Target, a CBS domain-containing protein from Reichenbachiella sp.: MNLNTRISEIMEQDLITVDISDSLKEVMAIFNEIKIRHIPVLTGSSLIGMISHTDVLKVDEVNKIIINKVSVANRNIPEIELRKVMAQNPVTIEQDKTILDAAEVFAKNQFHALPVTSEGDLVGIITTTDIMKFIIGQTLI

Starting antibody Fv: VH: QVQLVESGGGLVKPGGSLRLSCVSSGFKMYKQPISWVRQAPGGGLEWVANIPSLKVREYYVDSVKGRFTSSRDNTKNSLFLQLNSLRAEDTGIYYCTRLNYLRSNWGQGTLVTVSS VL: DVVLTQSPLSLPVILGQPASISCRSSQSLDDSDDNRELNWFQQRPGQSPRRLIYKISKRASGVPERFSGSGSGTDFTLEISRVEAEDVGIYYCMQISREQITFGQGTKVEIK

Predicted starting complex, target first:
Amino acid sequence: MNLNTRISEIMEQDLITVDISDSLKEVMAIFNEIKIRHIPVLTGSSLIGMISHTDVLKVDEVNKIIINKVSVANRNIPEIELRKVMAQNPVTIEQDKTILDAAEVFAKNQFHALPVTSEGDLVGIITTTDIMKFIIGQTLI
Amino acid sequence: QVQLVESGGGLVKPGGSLRLSCVSSGFKMYKQPISWVRQAPGGGLEWVANIPSLKVREYYVDSVKGRFTSSRDNTKNSLFLQLNSLRAEDTGIYYCTRLNYLRSNWGQGTLVTVSS
Amino acid sequence: DVVLTQSPLSLPVILGQPASISCRSSQSLDDSDDNRELNWFQQRPGQSPRRLIYKISKRASGVPERFSGSGSGTDFTLEISRVEAEDVGIYYCMQISREQITFGQGTKVEIK
Repeated sequence: MNLNTRISEIMEQDLITVDISDSLKEVMAIFNEIKIRHIPVLTGSSLIGMISHTDVLKVDEVNKIIINKVSVANRNIPEIELRKVMAQNPVTIEQDKTILDAAEVFAKNQFHALPVTSEGDLVGIITTTDIMKFIIGQTLI
Repeated sequence: QVQLVESGGGLVKPGGSLRLSCVSSGFKMYKQPISWVRQAPGGGLEWVANIPSLKVREYYVDSVKGRFTSSRDNTKNSLFLQLNSLRAEDTGIYYCTRLNYLRSNWGQGTLVTVSS
Repeated sequence: DVVLTQSPLSLPVILGQPASISCRSSQSLDDSDDNRELNWFQQRPGQSPRRLIYKISKRASGVPERFSGSGSGTDFTLEISRVEAEDVGIYYCMQISREQITFGQGTKVEIK
């Protein structure tokens, strides 16, 4: 098992991202249509957050409760800013680090997805599932 | 490797129509907003359209609004641009691009010529 | 709408010598709520455009160190420290925001 494999070799590069100014509704639409669990949040090209499907679902449940309590006379549904839902300033990892380096970060933290950077710029995402699939692929040889 | 391949260009008379195609590989087109950029002969680049997959609004530059429309076929990883009521100033190479803050991927372009 | 004006539009160069291309924006890119960023593109003869520089001064992957970008506000510069034969082509500055993408007119670089 080669735990010195570079993150860039197994990371997901087919990224879906959102801008900080995008609506929560747009983020929900992405999660509903595409089988991903985490979306990086950007301002321009800069990574500022991570938003999970679970985070959005929890907010959606609260928003539905608020809507049910708002009278018919108030048609304006409050919009919730992505900044209030996302994990701000997420831990990242450089793409030339190893799978072992990523595993150590996951072992010390409660999150399951890491934005992958190259010289500070977002280039990919790696998940605990990606690491598990790599390990399984190594044993099948 | 990420690839985009355009097709469907050709010679048409003013007022005619063409349908351009764009097929991608190396990424899922339905996940990405895709742009069309055109280049007039001996001229510069112009961002003509942005076709989101999941967002509501398509963008078209004012000179083509109402004449150009788009559609997707996600089963074929394809995007189409319908060019109607073509004018001489629409002549150029049309590029299909994944062009955003993070990515810049271009096809080789397809030539559209509008001439009497 | 942001308008980008390049100068010169035609730039004959000598192999091994430096070259410089200017780009001026009609609006400051620093003062935008739309997260405007300045890029530089190269289009070699018969090829599609490729990104050279993003965020004013960062080289895209695989771009030689002889290319550098600088500037702020409304004034930006692409420099080639030592021109090589493969640098022939058209160079564009480009502005990207949440709402739009705009290109400069292009600068044709050719060997003298």

The site comprised an acidic stretch from E12 to D22, a hydrophobic patch around I16, I30 and I34, and the L42–S46 turn with nearby D121. Binder residues are marked HC (heavy chain) or LC (light chain) and numbered sequentially along each chain; unmarked residues are the target's. All structures were modeled, so every binding effect was a prediction rather than a measurement. Each design was built on the best so far, termed the template.

Design 1 combined HC L54V, HC Y101W, LC E37D and LC Y54F. The leucine had touched I30, E33 and I34, the next two residues G44 and S45, and the last D121. The predicted outcome was a large decline in binding. LC D37 and LC F54 made no stable contact, probably because the shorter acid could not reach S45 and phenylalanine lacked the hydroxyl for D121.

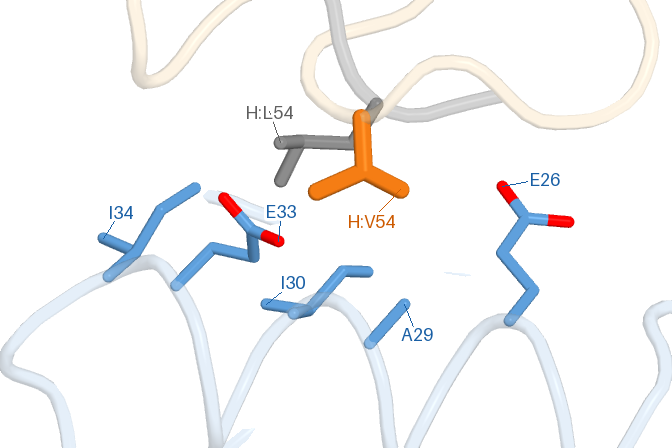
HC L54V near I30, E33 and I34, with the old side chain gray, the new orange and target residues blue. Only one of the repeated predictions is pictured each time, with dashes for its possible hydrogen bonds; the description keeps to bonds found in a majority of the models.

Design 2 introduced HC K55F and LC R98H, replacing salt-bridge partners of D22, and HC Y101E and HC L102F, replacing residues against the turn. With these in place, predicted binding fell sharply. No reliable pose emerged; removing positive charge and adding an acid plausibly suited this acidic surface poorly.

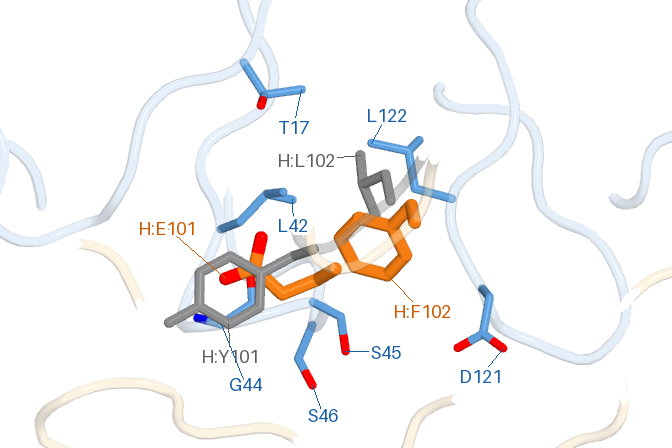
HC L102F and HC Y101E, overlaid on the template pose, near L42, G44 and S45.

Design 3 made HC Y30E, HC K31Y and HC Q32H, in a loop contacting D14–I16 and I34, plus LC D33N, at a noncontacting position. The binder showed a loss in computed affinity. The HC K31 salt bridge to D14 and the HC Q32 bond to the L15 backbone disappeared, although HC R98 now paired with D14. HC E30 only grazed I34, perhaps because a carboxylate suited that patch poorly.

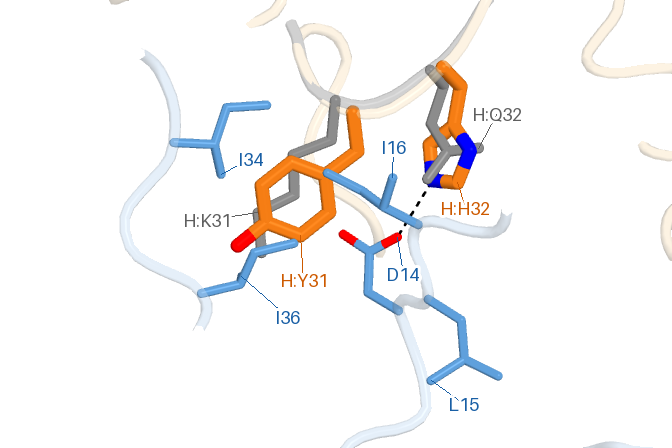
HC K31Y and HC Q32H near D14, L15 and I16.

Design 4 joined HC Y30I and HC K31Y, both at I34 contacts, with LC E37L, replacing a hydrogen-bond partner of S45. This variant was predicted to bind far worse. Its placement was uncertain, but leucine's inability to form those side-chain bonds was a possible cause.

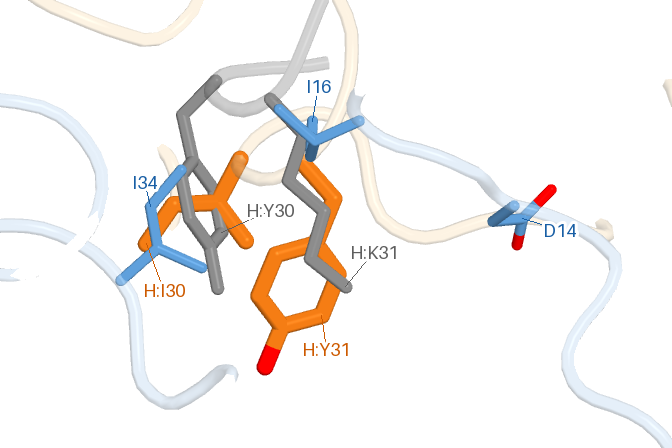
HC K31Y and HC Y30I near D14, I16 and I34.

Design 5 carried HC K55G, LC N35Y, LC E37D and LC Y54W, replacing polar partners of D22, T43, S45 and D121, respectively. The modeled hold on the target loosened greatly. No dependable arrangement was found, perhaps because so many polar anchors changed together.

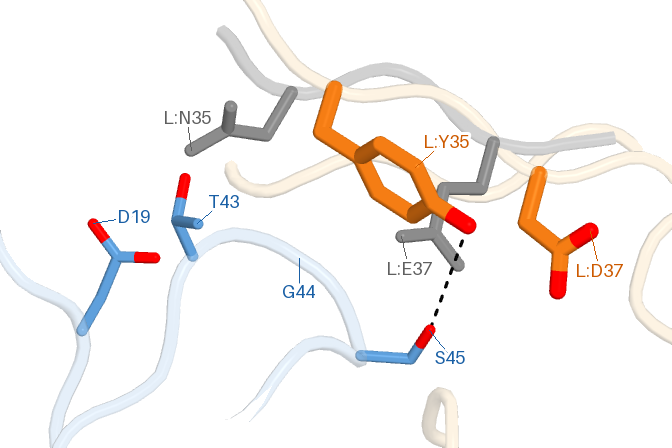
LC N35Y and LC E37D near T43, G44 and S45.

Design 6 combined HC K31Y, replacing the lysine bridged to D14, with HC M29F and LC D34G, at noncontacting positions. Tighter binding was predicted, and this became the template. HC Y31 lay against I30, E33 and I34, HC K28 gained a salt bridge to E12, LC G34 brushed the turn, and HC F29 made no stable contact. Aromatic packing and removal of an acid may both have helped, but neither was isolated.

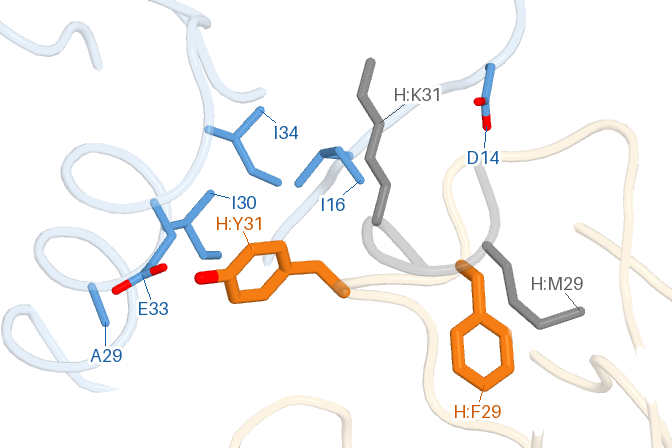
HC K31Y and HC M29F with I30, E33 and I34.

Design 7 introduced HC K28T, HC S53P and LC E37L. The lysine had paired with E12 and D14 and the glutamate with S45; the serine had no partner. The computed outcome was a steep decline in binding. The pose was unresolved, possibly because anchors on both chains were removed.

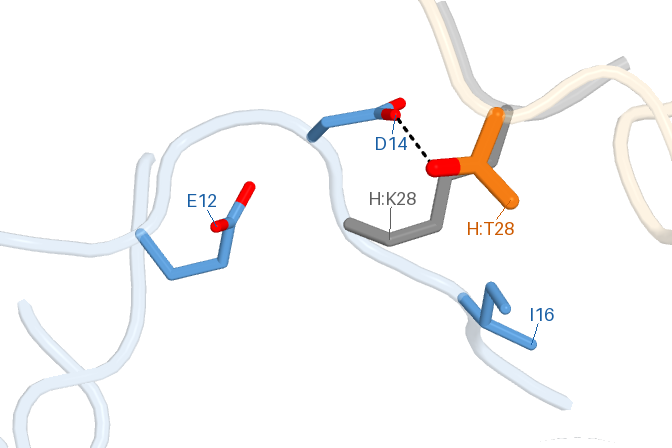
HC K28T near E12, D14 and I16.

Design 8 made HC K28H at that same lysine, HC L102F at a contact with L42 and S45, and LC K55Y at a hydrogen-bond donor to S45 and S46. Predicted binding fell markedly. No trustworthy geometry resulted, though losing two lysines may have weakened electrostatic attraction.

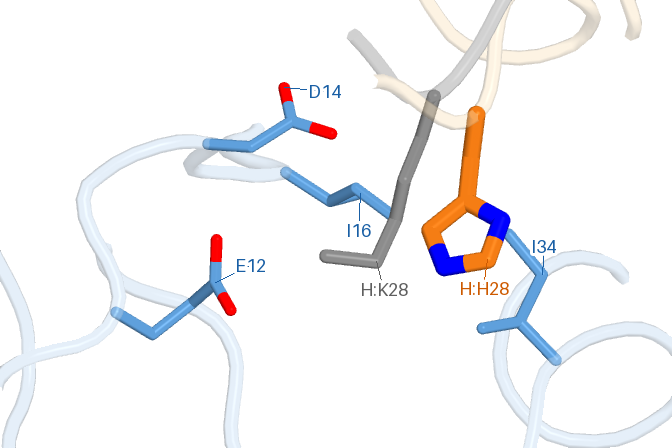
HC K28H near E12, D14 and I16.

Design 9 combined HC K28R, facing E12 and D14, with HC Y101K, LC D33Q and LC G34H, whose original residues bordered T43–S45. The binder showed a large loss in expected affinity. It could not be placed reliably, suggesting that added positive charge did not substitute for fit.

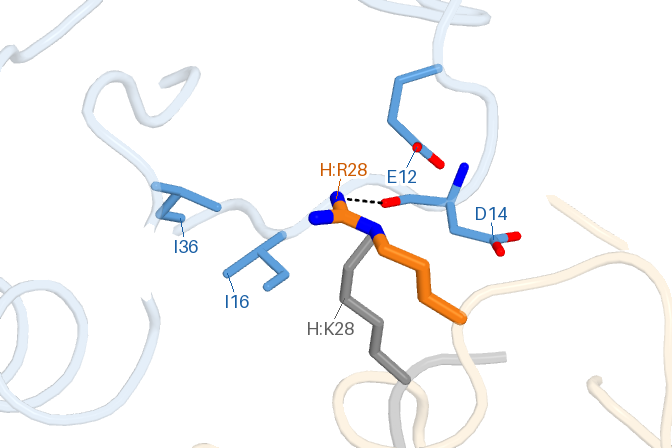
HC K28R near E12, D14 and I16.

Design 10 carried HC Y101W, HC L102D and LC G34P, at positions along the turn, and LC Y54H, at a partner of D121. It was predicted to bind much worse. Contacts could not be assigned, but aspartate beside hydrophobic L42 was a plausible liability.

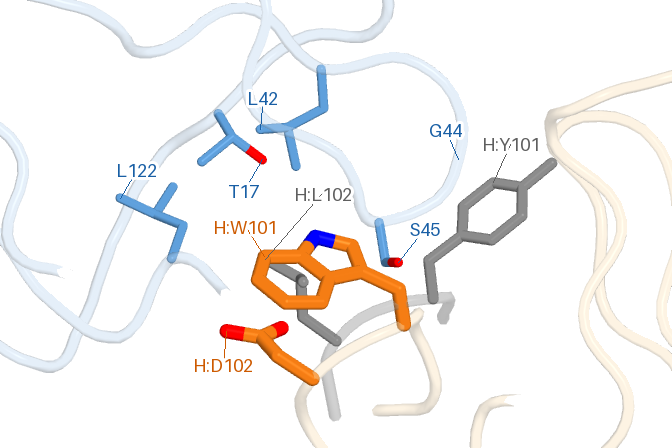
HC Y101W and HC L102D near L42, G44 and S45.

Design 11 introduced HC Y30I and HC Q32H, replacing hydrogen-bond partners of E33 and the L15 backbone, plus LC S32E and LC N35V, at positions then without stable contacts. The modeled hold tightened, and all four changes entered the template. HC I30 rested on I34, HC H32 bonded to D14 and LC V35 skimmed the turn, while HC K28 lost its D14 salt bridge. HC Y30I and HC Q32H had each appeared in poorer designs, suggesting that their effect depended on the accompanying changes.

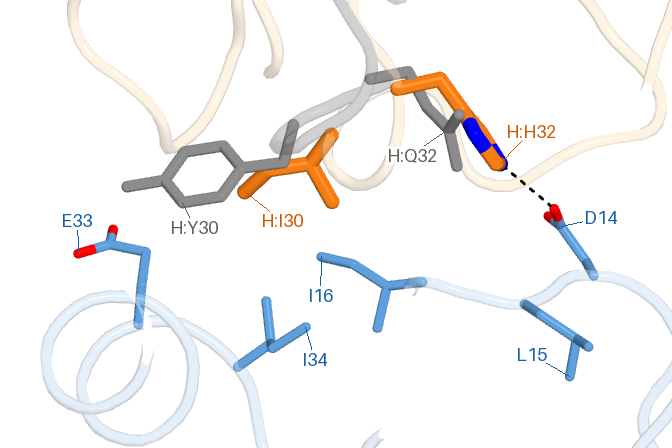
HC Q32H and HC Y30I near D14, L15, E33 and I34.

Design 12 joined HC P52Y and HC S53P, at noncontacting positions, with LC E37L, at the partner of G44 and S45. Looser binding was predicted. None of the new residues engaged the target, and HC Y101, HC L102 and HC K55 lost G44, S45 and D22, respectively. The glutamate may have helped seat the turn against the heavy chain.

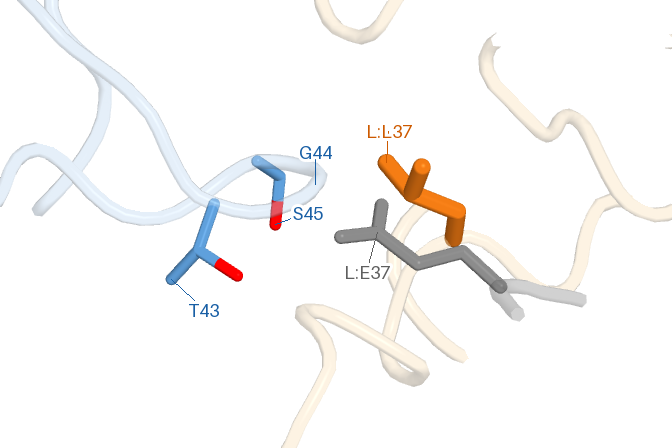
LC E37L near T43, G44 and S45.

Design 13 made HC K28T and LC E37L, replacing partners of E12 and S45, with HC V56T, at a position lacking contacts. The predicted outcome was a large decline in binding. HC T28 hydrogen-bonded to D14 but left E12 unpaired, and LC L37 scarcely reached S45. New packing on L42 and V123 apparently did not compensate.

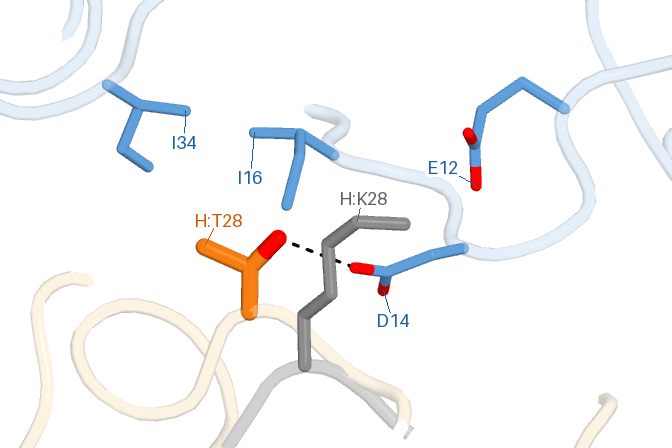
HC K28T near E12, D14, I16 and I34.

Design 14 combined HC K28T, HC R103H and LC D33V. The lysine had bridged to E12, the arginine had bonded to the Q13 backbone, and the aspartate had grazed T43. Computed binding fell. HC T28 retained D14, but the other two made no stable contact; the shorter heavy-chain side chains probably could not reach E12 and Q13.

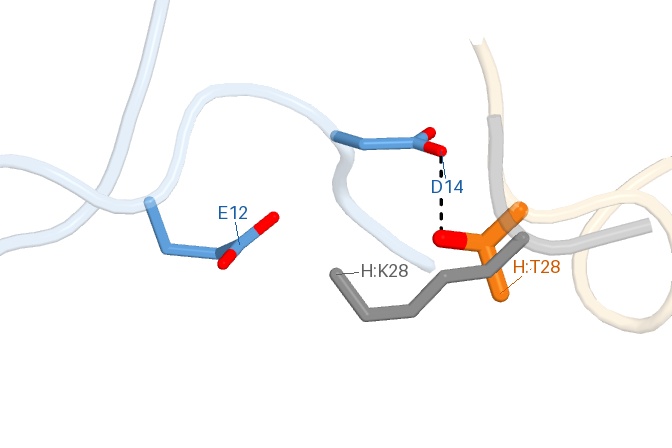
HC K28T near E12 and D14.

Design 15 carried HC R98K, LC Y54W and LC R98T, replacing polar partners of D14, D121 and D19, respectively. Predicted affinity dropped far below the template's. HC K98 lost D14, while LC W54 and LC T98 merely rested against their acids, suggesting that packing could not replace salt bridges and hydrogen bonds.

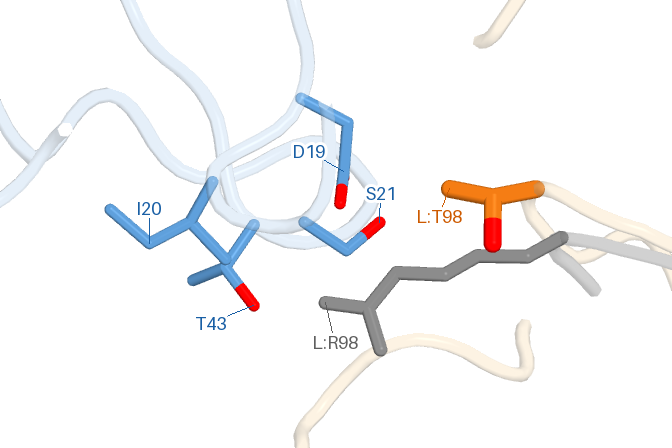
LC R98T near D19 and S21.

Design 16 introduced HC I30F, HC R98S and LC K58R, at contacts with I34, D14 and D121, respectively. This variant was predicted to bind far worse. HC F30 shifted to E33 and LC R58 kept the D121 salt bridge, whereas HC S98 lost D14, a likely contributor.

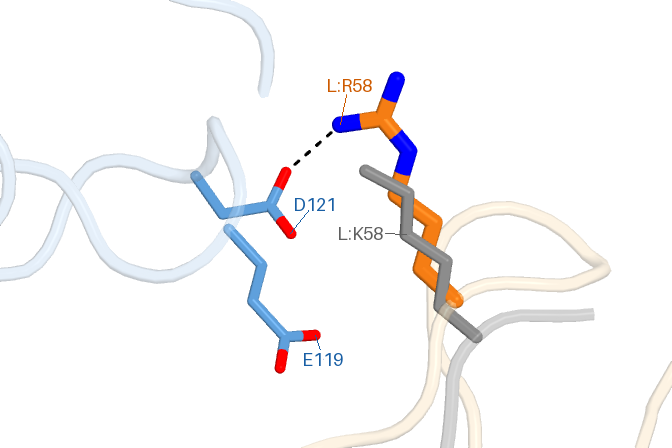
LC K58R near E119 and D121.

The best overall was design 11, predicted to bind better than the starting Fv. It carried HC M29F, HC Y30I, HC K31Y, HC Q32H, LC S32E, LC D34G and LC N35V.

Final sequence: VH: QVQLVESGGGLVKPGGSLRLSCVSSGFKFIYHPISWVRQAPGGGLEWVANIPSLKVREYYVDSVKGRFTSSRDNTKNSLFLQLNSLRAEDTGIYYCTRLNYLRSNWGQGTLVTVSS VL: DVVLTQSPLSLPVILGQPASISCRSSQSLDDEDGVRELNWFQQRPGQSPRRLIYKISKRASGVPERFSGSGSGTDFTLEISRVEAEDVGIYYCMQISREQITFGQGTKVEIK

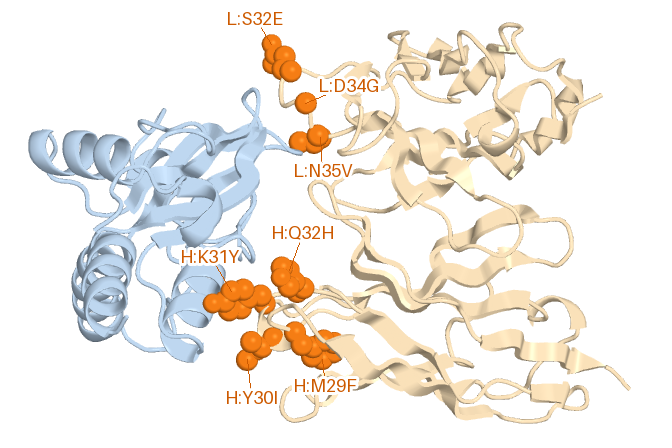
The final complex, with the target pale blue, the binder pale orange and side chains differing from the start as orange spheres.

The predictions favored long basic side chains opposite the target's acids: HC K28 at E12, HC R98 at D14, LC R98 at D19, HC K55 at D22 and LC K58 at D121. Around the turn, they favored packing by HC Y101 and HC L102, with hydrogen bonds from LC E37 to S45, LC K55 to S46 and LC Y54 to D121. Aliphatic HC I30 and aromatic HC Y31 suited the I34 patch, while HC H32 and HC R103 supplied hydrogen bonds to D14 and the Q13 backbone. Changes were always grouped, so individual contributions remained inferences. The predictions consistently disfavored designs that shortened LC E37 or made it hydrophobic, or that replaced HC K28, HC R98, HC Y101, HC L102, LC Y54 or LC R98, even with chemically similar residues.